# Side-chain requirements of a nanobody interface with a DUF2922 protein

## The starting complex

The starting design is a 118-residue nanobody that sits across a helix, a strand and adjoining loops of a DUF2922 domain-containing protein from Clostridium.

Target sequence: MEYSLSLVFLNTIGSKSALTITDVKQSISADEVKALMNLIIEKDFFLTSKGSFVKPYSAQLVQREVTKFEVK

Starting nanobody: QVQLQESGGGLVQAGGSLRLSCAASGSTSGIIVTGWYRQAPGKEREFVAAINRYGRLEYADSVKGRFTISRDNAKNTVYLQMNSLKPEDTAVYYCAVYAYTEYWEDYWGQGTQVTVSS

The two are predicted to dock like this:
Amino acid sequence: MEYSLSLVFLNTIGSKSALTITDVKQSISADEVKALMNLIIEKDFFLTSKGSFVKPYSAQLVQREVTKFEVK
Amino acid sequence: QVQLQESGGGLVQAGGSLRLSCAASGSTSGIIVTGWYRQAPGKEREFVAAINRYGRLEYADSVKGRFTISRDNAKNTVYLQMNSLKPEDTAVYYCAVYAYTEYWEDYWGQGTQVTVSS
Repeated sequence: MEYSLSLVFLNTIGSKSALTITDVKQSISADEVKALMNLIIEKDFFLTSKGSFVKPYSAQLVQREVTKFEVK
Repeated sequence: QVQLQESGGGLVQAGGSLRLSCAASGSTSGIIVTGWYRQAPGKEREFVAAINRYGRLEYADSVKGRFTISRDNAKNTVYLQMNSLKPEDTAVYYCAVYAYTEYWEDYWGQGTQVTVSS
């Protein structure tokens, strides 16, 4: 099982920008996600063509299961 | 908890200049981004310029090279210097702040009219 966060922010242009963080733990809490999003906005880590992030919009924990087949 | 007062709008001929001011009062320490937006009649509000608390500047492509955003921290005031004004710059200009203290909030001014005649 692989888990990732899909984080959506409002930006300065008034549209939405998505950020995916891979390899997160299944047990990540809402408080941890809020703190991460606040840190991302506060530190202004991401400049996009749509501008800086200005506040959180939504967050999702996404579960991915991969089955690999041996075909050699 | 943040109050915004815009000033500096008016009527100006094409090629002229105006300087808009946005004075913030109240709980201003939580402000992360201050921006200018504009809305012409019958159009959606659009982004013009912003400054974040670290001094990073952002401009819409339509105003780059003509408009300059700046901040005076001692006065809690953000300015928009508008040079080489064109009739398409005619709009109501709004100041907005995005702030975080215990939760995220945005605050908007009432707007100031800028009219650029040909």

Residues are numbered sequentially along each chain, not by an antibody scheme. All structures and binding outcomes here are computed, with no affinity measurements behind them.

The nanobody's CDR3 spans the target's helix at Asn38 and Ile41 and its strand from Val54 to Pro56, where CDR1 also rests. CDR2 follows the target from Glu42 to Asp44 and reaches Ser52, while the binder's framework residues Tyr37 and Phe47 meet target Thr12. Each mutant is made from, and compared with, the best design so far, termed the current lead.

## Contacts with the target's strand and loops

The first mutant combines V33I and E58L, and predicted affinity decreases. In the starting design, binder Val33 packs against target Val54, while binder Glu58 hydrogen-bonds to the side chain and backbone of target Ser52. A leucine side chain cannot make such bonds, but the mutant has no reliable pose and the two effects cannot be separated.

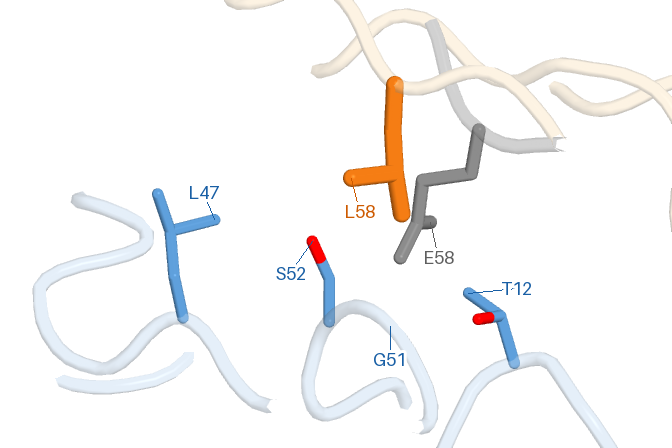
E58L beside target Thr12, Leu47, Gly51 and Ser52, with the old side chain gray, the new one orange and target residues blue. Only one of the repeated predictions is pictured each time, with dashes for its possible hydrogen bonds; the description keeps to bonds found in a majority of the models.

D106S, in CDR3, gives a poorer predicted binder. The original aspartate forms a salt bridge with target Lys55. Serine is short and uncharged, which may explain why the mutant cannot be placed with confidence.

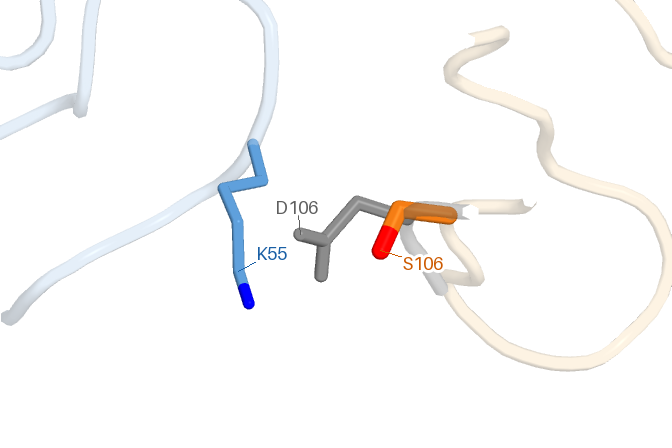
D106S next to target Lys55.

With R56D and D106H together, computed binding goes down and the pose becomes uncertain. Binder Arg56 normally pairs with target Asp44, so an aspartate there would bring like charges together. Histidine also removes the negative partner of target Lys55, and either mutation could be responsible.

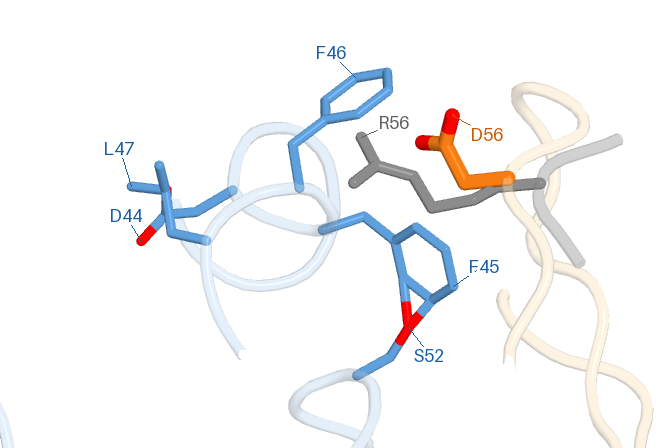
R56D with target Asp44, Phe45, Phe46, Leu47 and Ser52.

Pairing V33P with Y54F is expected to hurt. Binder Tyr54 lies against target Glu42 and Lys43 and hydrogen-bonds to the Glu42 backbone. Phenylalanine lacks its hydroxyl, and proline may distort CDR1 beside target Val54, but no dependable pose is available to test either idea.

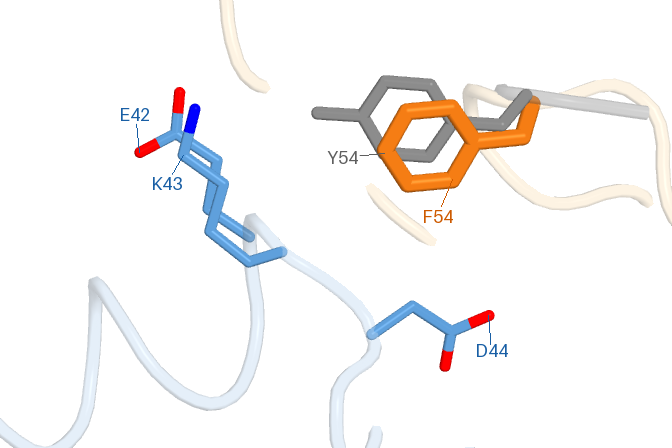
Y54F near target Glu42, Lys43 and Asp44.

D106N lowers predicted affinity and leaves the binding mode unresolved. Asparagine is nearly the shape of aspartate but neutral, which suggests that the charge facing target Lys55 matters.

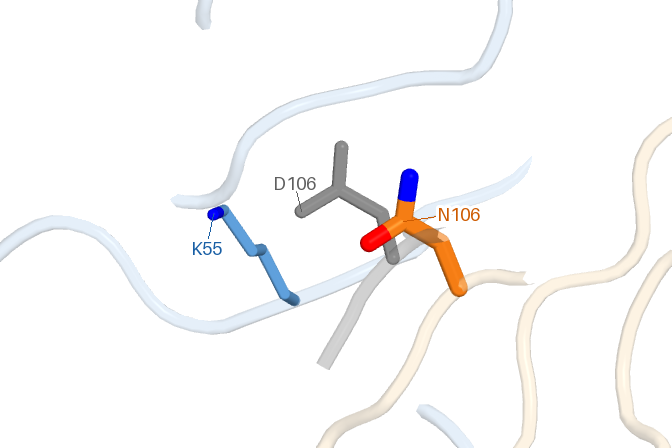
D106N opposite target Lys55.

When V33Y accompanies D106E, the modelled interface deteriorates. Glutamate retains the charge that suits target Lys55, whereas tyrosine adds considerable bulk beside target Val54. Crowding is plausible, though the mutant has no trustworthy pose and neither mutation is isolated.

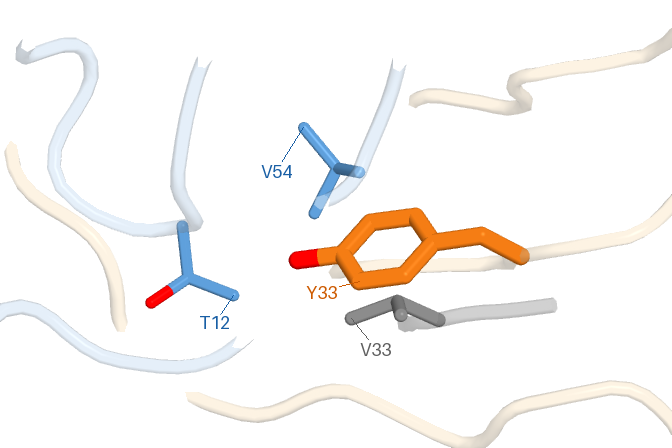
V33Y with target Thr12 and Val54.

R56K with D106E leaves computed binding about the same. Both salt bridges survive, and binder Lys56 adds a hydrogen bond to target Ser52, while binder Tyr54 loses contact with target Lys43. Conserving both charges appears tolerable here, but the starting design remains the current lead.

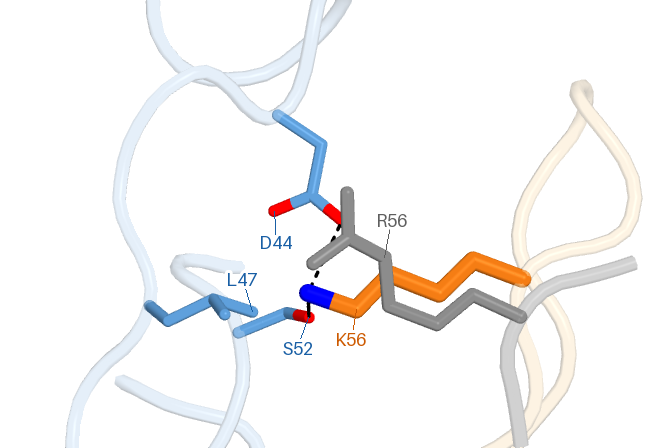
R56K among target Asp44, Leu47 and Ser52.

E58N makes a poorer predicted binder, again without a well-defined pose. The original glutamate touches target Thr12 and Gly51 as well as bonding to Ser52. Asparagine is polar too, so polarity alone seems insufficient, and reach or charge may be needed.

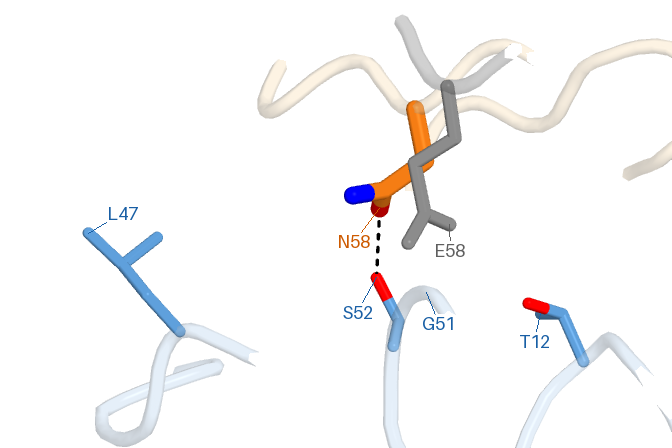
E58N beside target Thr12, Leu47, Gly51 and Ser52.

After R56I, predicted affinity falls and no convincing pose emerges. Isoleucine can replace neither the salt bridge to target Asp44 nor the hydrogen bond to its backbone. Alongside the lysine mutant, this suggests that binder position 56 needs a long, positive side chain.

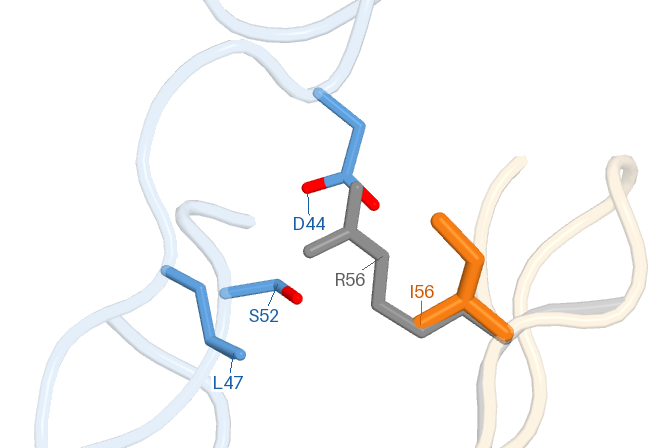
R56I, laid onto the earlier design's pose, with target Asp44, Leu47 and Ser52.

## CDR3 between the helix and the strand

Y98W has little effect on predicted affinity. The larger ring keeps the packing against target Val54 and extends to Lys55. The added contact brings no evident gain, and tyrosine is retained.

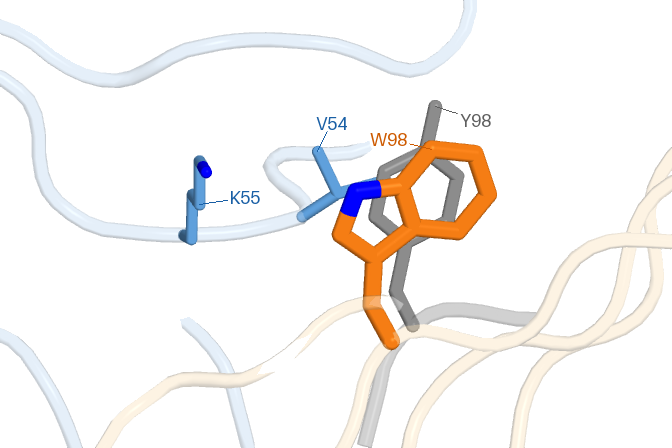
Y98W against target Val54 and Lys55.

With Y100R, predicted affinity increases. Arginine gives up the tyrosine's hydrogen bond to target Asn38 but still packs there, and it forms a salt bridge with target Glu42, which binder Arg53 relinquishes. Elsewhere, binder Tyr54 gains contact with target Asp44, binder Arg56 with target Ser52, and binder Tyr98 with target Lys55. A flexible cation seems well suited to this acidic part of the helix, and the mutant becomes the current lead.

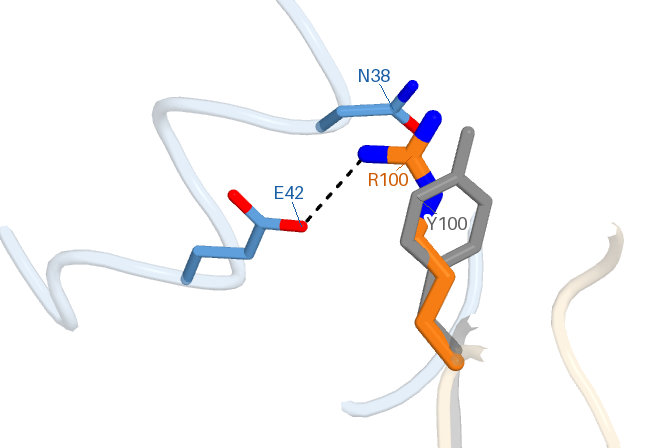
Y100R with target Asn38 and Glu42.

E102D leaves the modelled interface essentially unchanged. Neither acid makes a persistent contact with the target, so shortening the side chain probably matters little. The mutation is not kept.

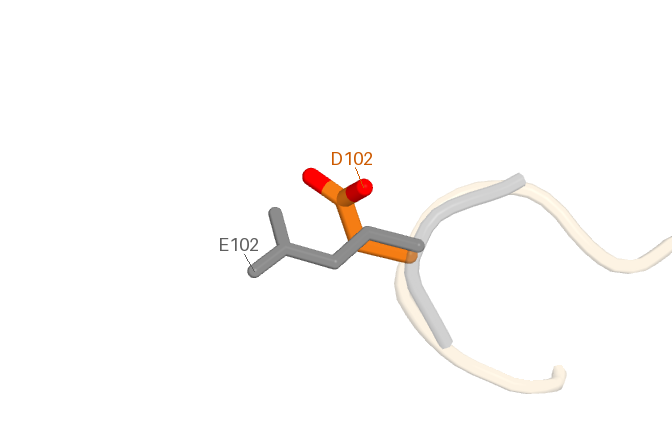
E102D, with no target residue close enough to be drawn.

D106E, now on its own, is expected to hurt binding. The salt bridge to target Lys55 persists, but binder Tyr98 no longer packs against that lysine. The longer acid may displace it, a cost that the earlier R56K combination would not reveal, since its parent lacks that packing.

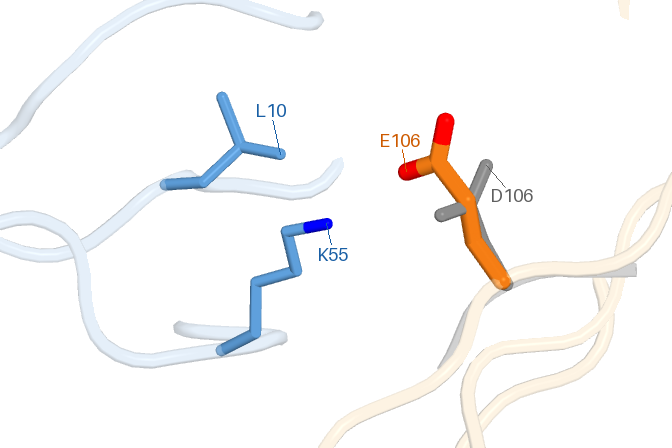
D106E near target Leu10 and Lys55.

## CDR1 and its neighbouring loops

I32N together with V33L yields a better predicted binder. Binder residue 32 leaves target Val54 and, as asparagine, just grazes Ile41 and Glu42. Binder Leu33 keeps the Val54 contact and reaches target Thr12, against which binder Glu58 stops packing. Leucine may fill this space more fully, although the gain belongs to the pair, and both mutations enter the current lead.

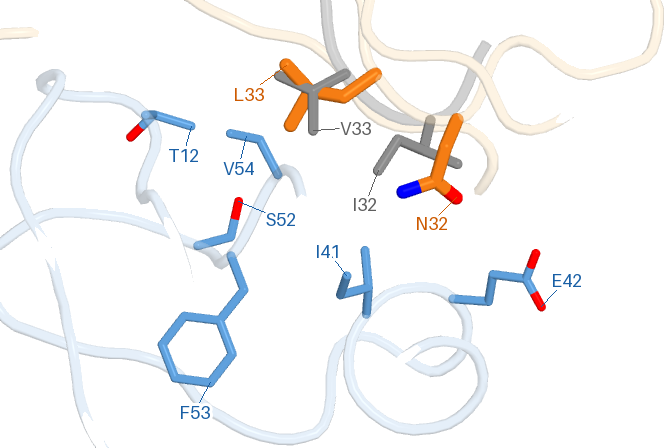
V33L and I32N with target Thr12, Ile41, Glu42, Ser52, Phe53 and Val54.

Under the reversions L33V and R100Y, computed binding goes down. Valine no longer reaches target Thr12, though binder Glu58 packs there again, and tyrosine stays on target Asn38 without the salt bridge to Glu42. The result agrees with the earlier benefit of binder Arg100 but says little about leucine alone.

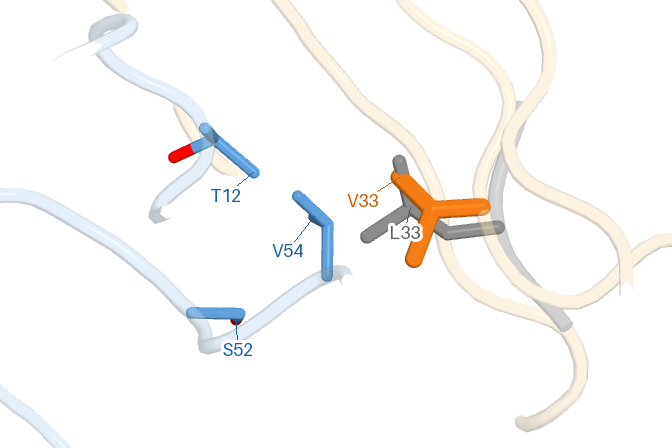
L33V beside target Thr12, Ser52 and Val54.

N32I combined with R53G decreases predicted affinity sharply. Both original side chains only brush the target's helix, as does the new isoleucine, while glycine makes no lasting contact. In CDR3, Arg100 loses its packing on target Asn38, and Trp104 its packing on target Glu42. The mutated residues' own contacts do not explain so large a drop, which may reflect altered loop conformations.

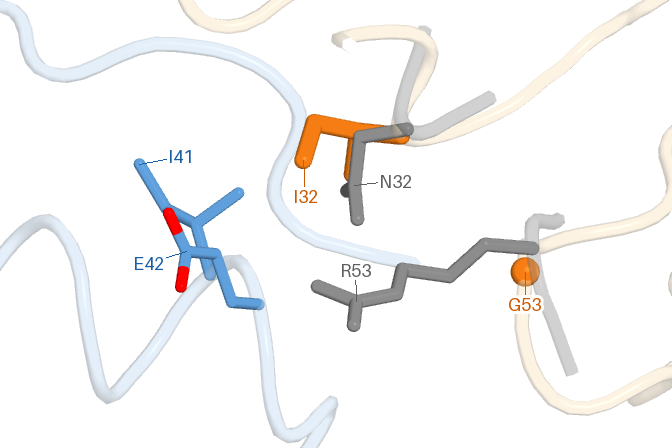
N32I and R53G near target Ile41 and Glu42.

## CDR2 against the target's loop

With N52R, the modelled interface improves. The asparagine hydrogen-bonds to target Asp44, whereas arginine packs against it, forms a salt bridge, and bonds to target Ser52 and the backbones of target Ile41 and Phe53. Binder Asn32 settles against target Glu42, although binder Leu33 loses both its contacts and binder Tyr54 its backbone hydrogen bond. The new polar network apparently outweighs these losses, and the mutation joins the current lead.

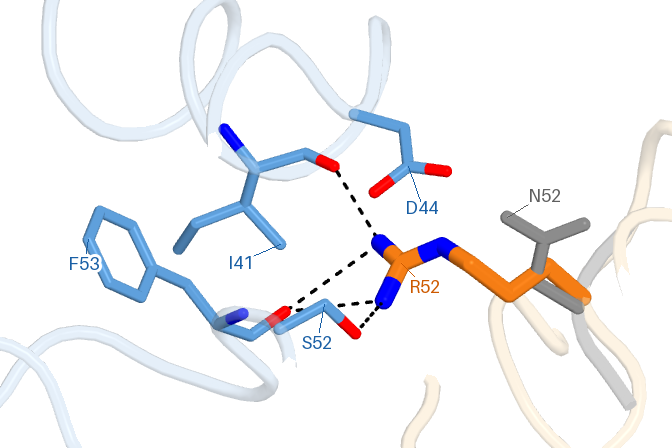
N52R among target Ile41, Asp44, Ser52 and Phe53.

E58Y gives a much poorer predicted binder. Tyrosine still touches target Leu47 and bonds to target Ser52, and it adds a hydrogen bond to target Asp44, but the glutamate's bonds to target Thr12 and the Ser52 backbone disappear. Binder Arg56 also lets go of target Ser52, and binder Asn32 of target Glu42. As with the earlier replacements, the carboxylate's hydrogen bonds appear hard to reproduce.

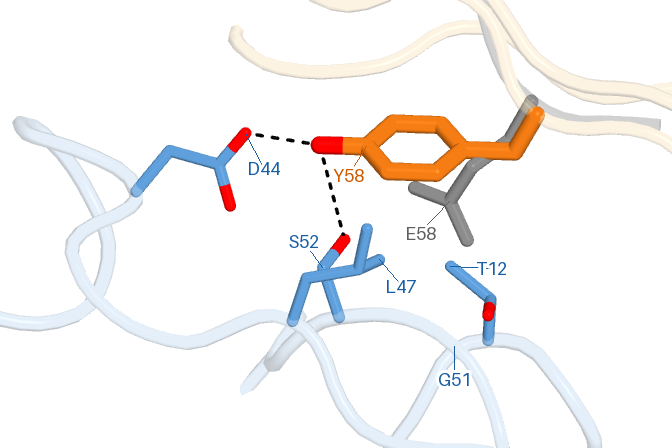
E58Y with target Thr12, Asp44, Leu47, Gly51 and Ser52.

## The interface as a whole

The best design carries I32N, V33L, N52R and Y100R. It has a confidently modelled interface and is a far better predicted binder than the starting nanobody.

Final nanobody: QVQLQESGGGLVQAGGSLRLSCAASGSTSGINLTGWYRQAPGKEREFVAAIRRYGRLEYADSVKGRFTISRDNAKNTVYLQMNSLKPEDTAVYYCAVYARTEYWEDYWGQGTQVTVSS

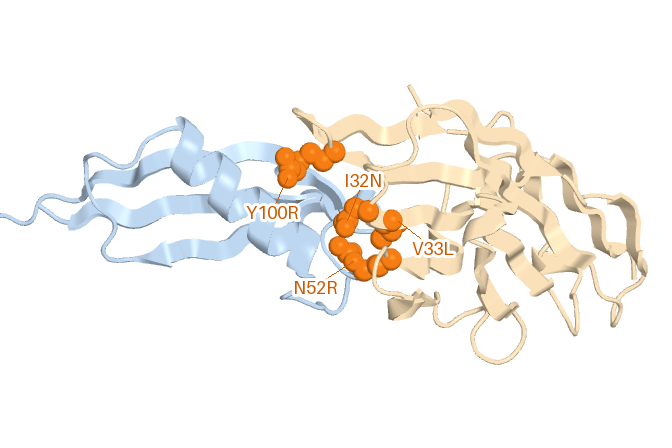
The whole final complex, with the target pale blue, the binder pale orange and side chains that differ from the start as orange spheres.

The predictions favor long, positive side chains facing the target's acids: arginine at binder position 100 for Glu42, and at binder positions 52 and 56 for Asp44, with lysine a possible alternative at 56. They also favor glutamate at binder position 58, bonded to target Thr12 and Ser52, and aspartate at 106, paired with target Lys55.

Aromatic residues supply much of the packing. Binder Tyr98 and Trp104 cover the target's strand, with Trp104 also spanning the helix, and framework Tyr37 and Phe47 hold target Thr12. Of these, only Tyr98 is varied, and it tolerates tryptophan. In CDR1, Asn32 and Leu33 are supported only as a pair.

The predictions argue against removing the charge at binder positions 56, 58 or 106, and against lengthening the acid at 106 once Arg100 is present. Proline or tyrosine at 33 and glycine at 53 also warrant caution, although each appears only alongside another mutation.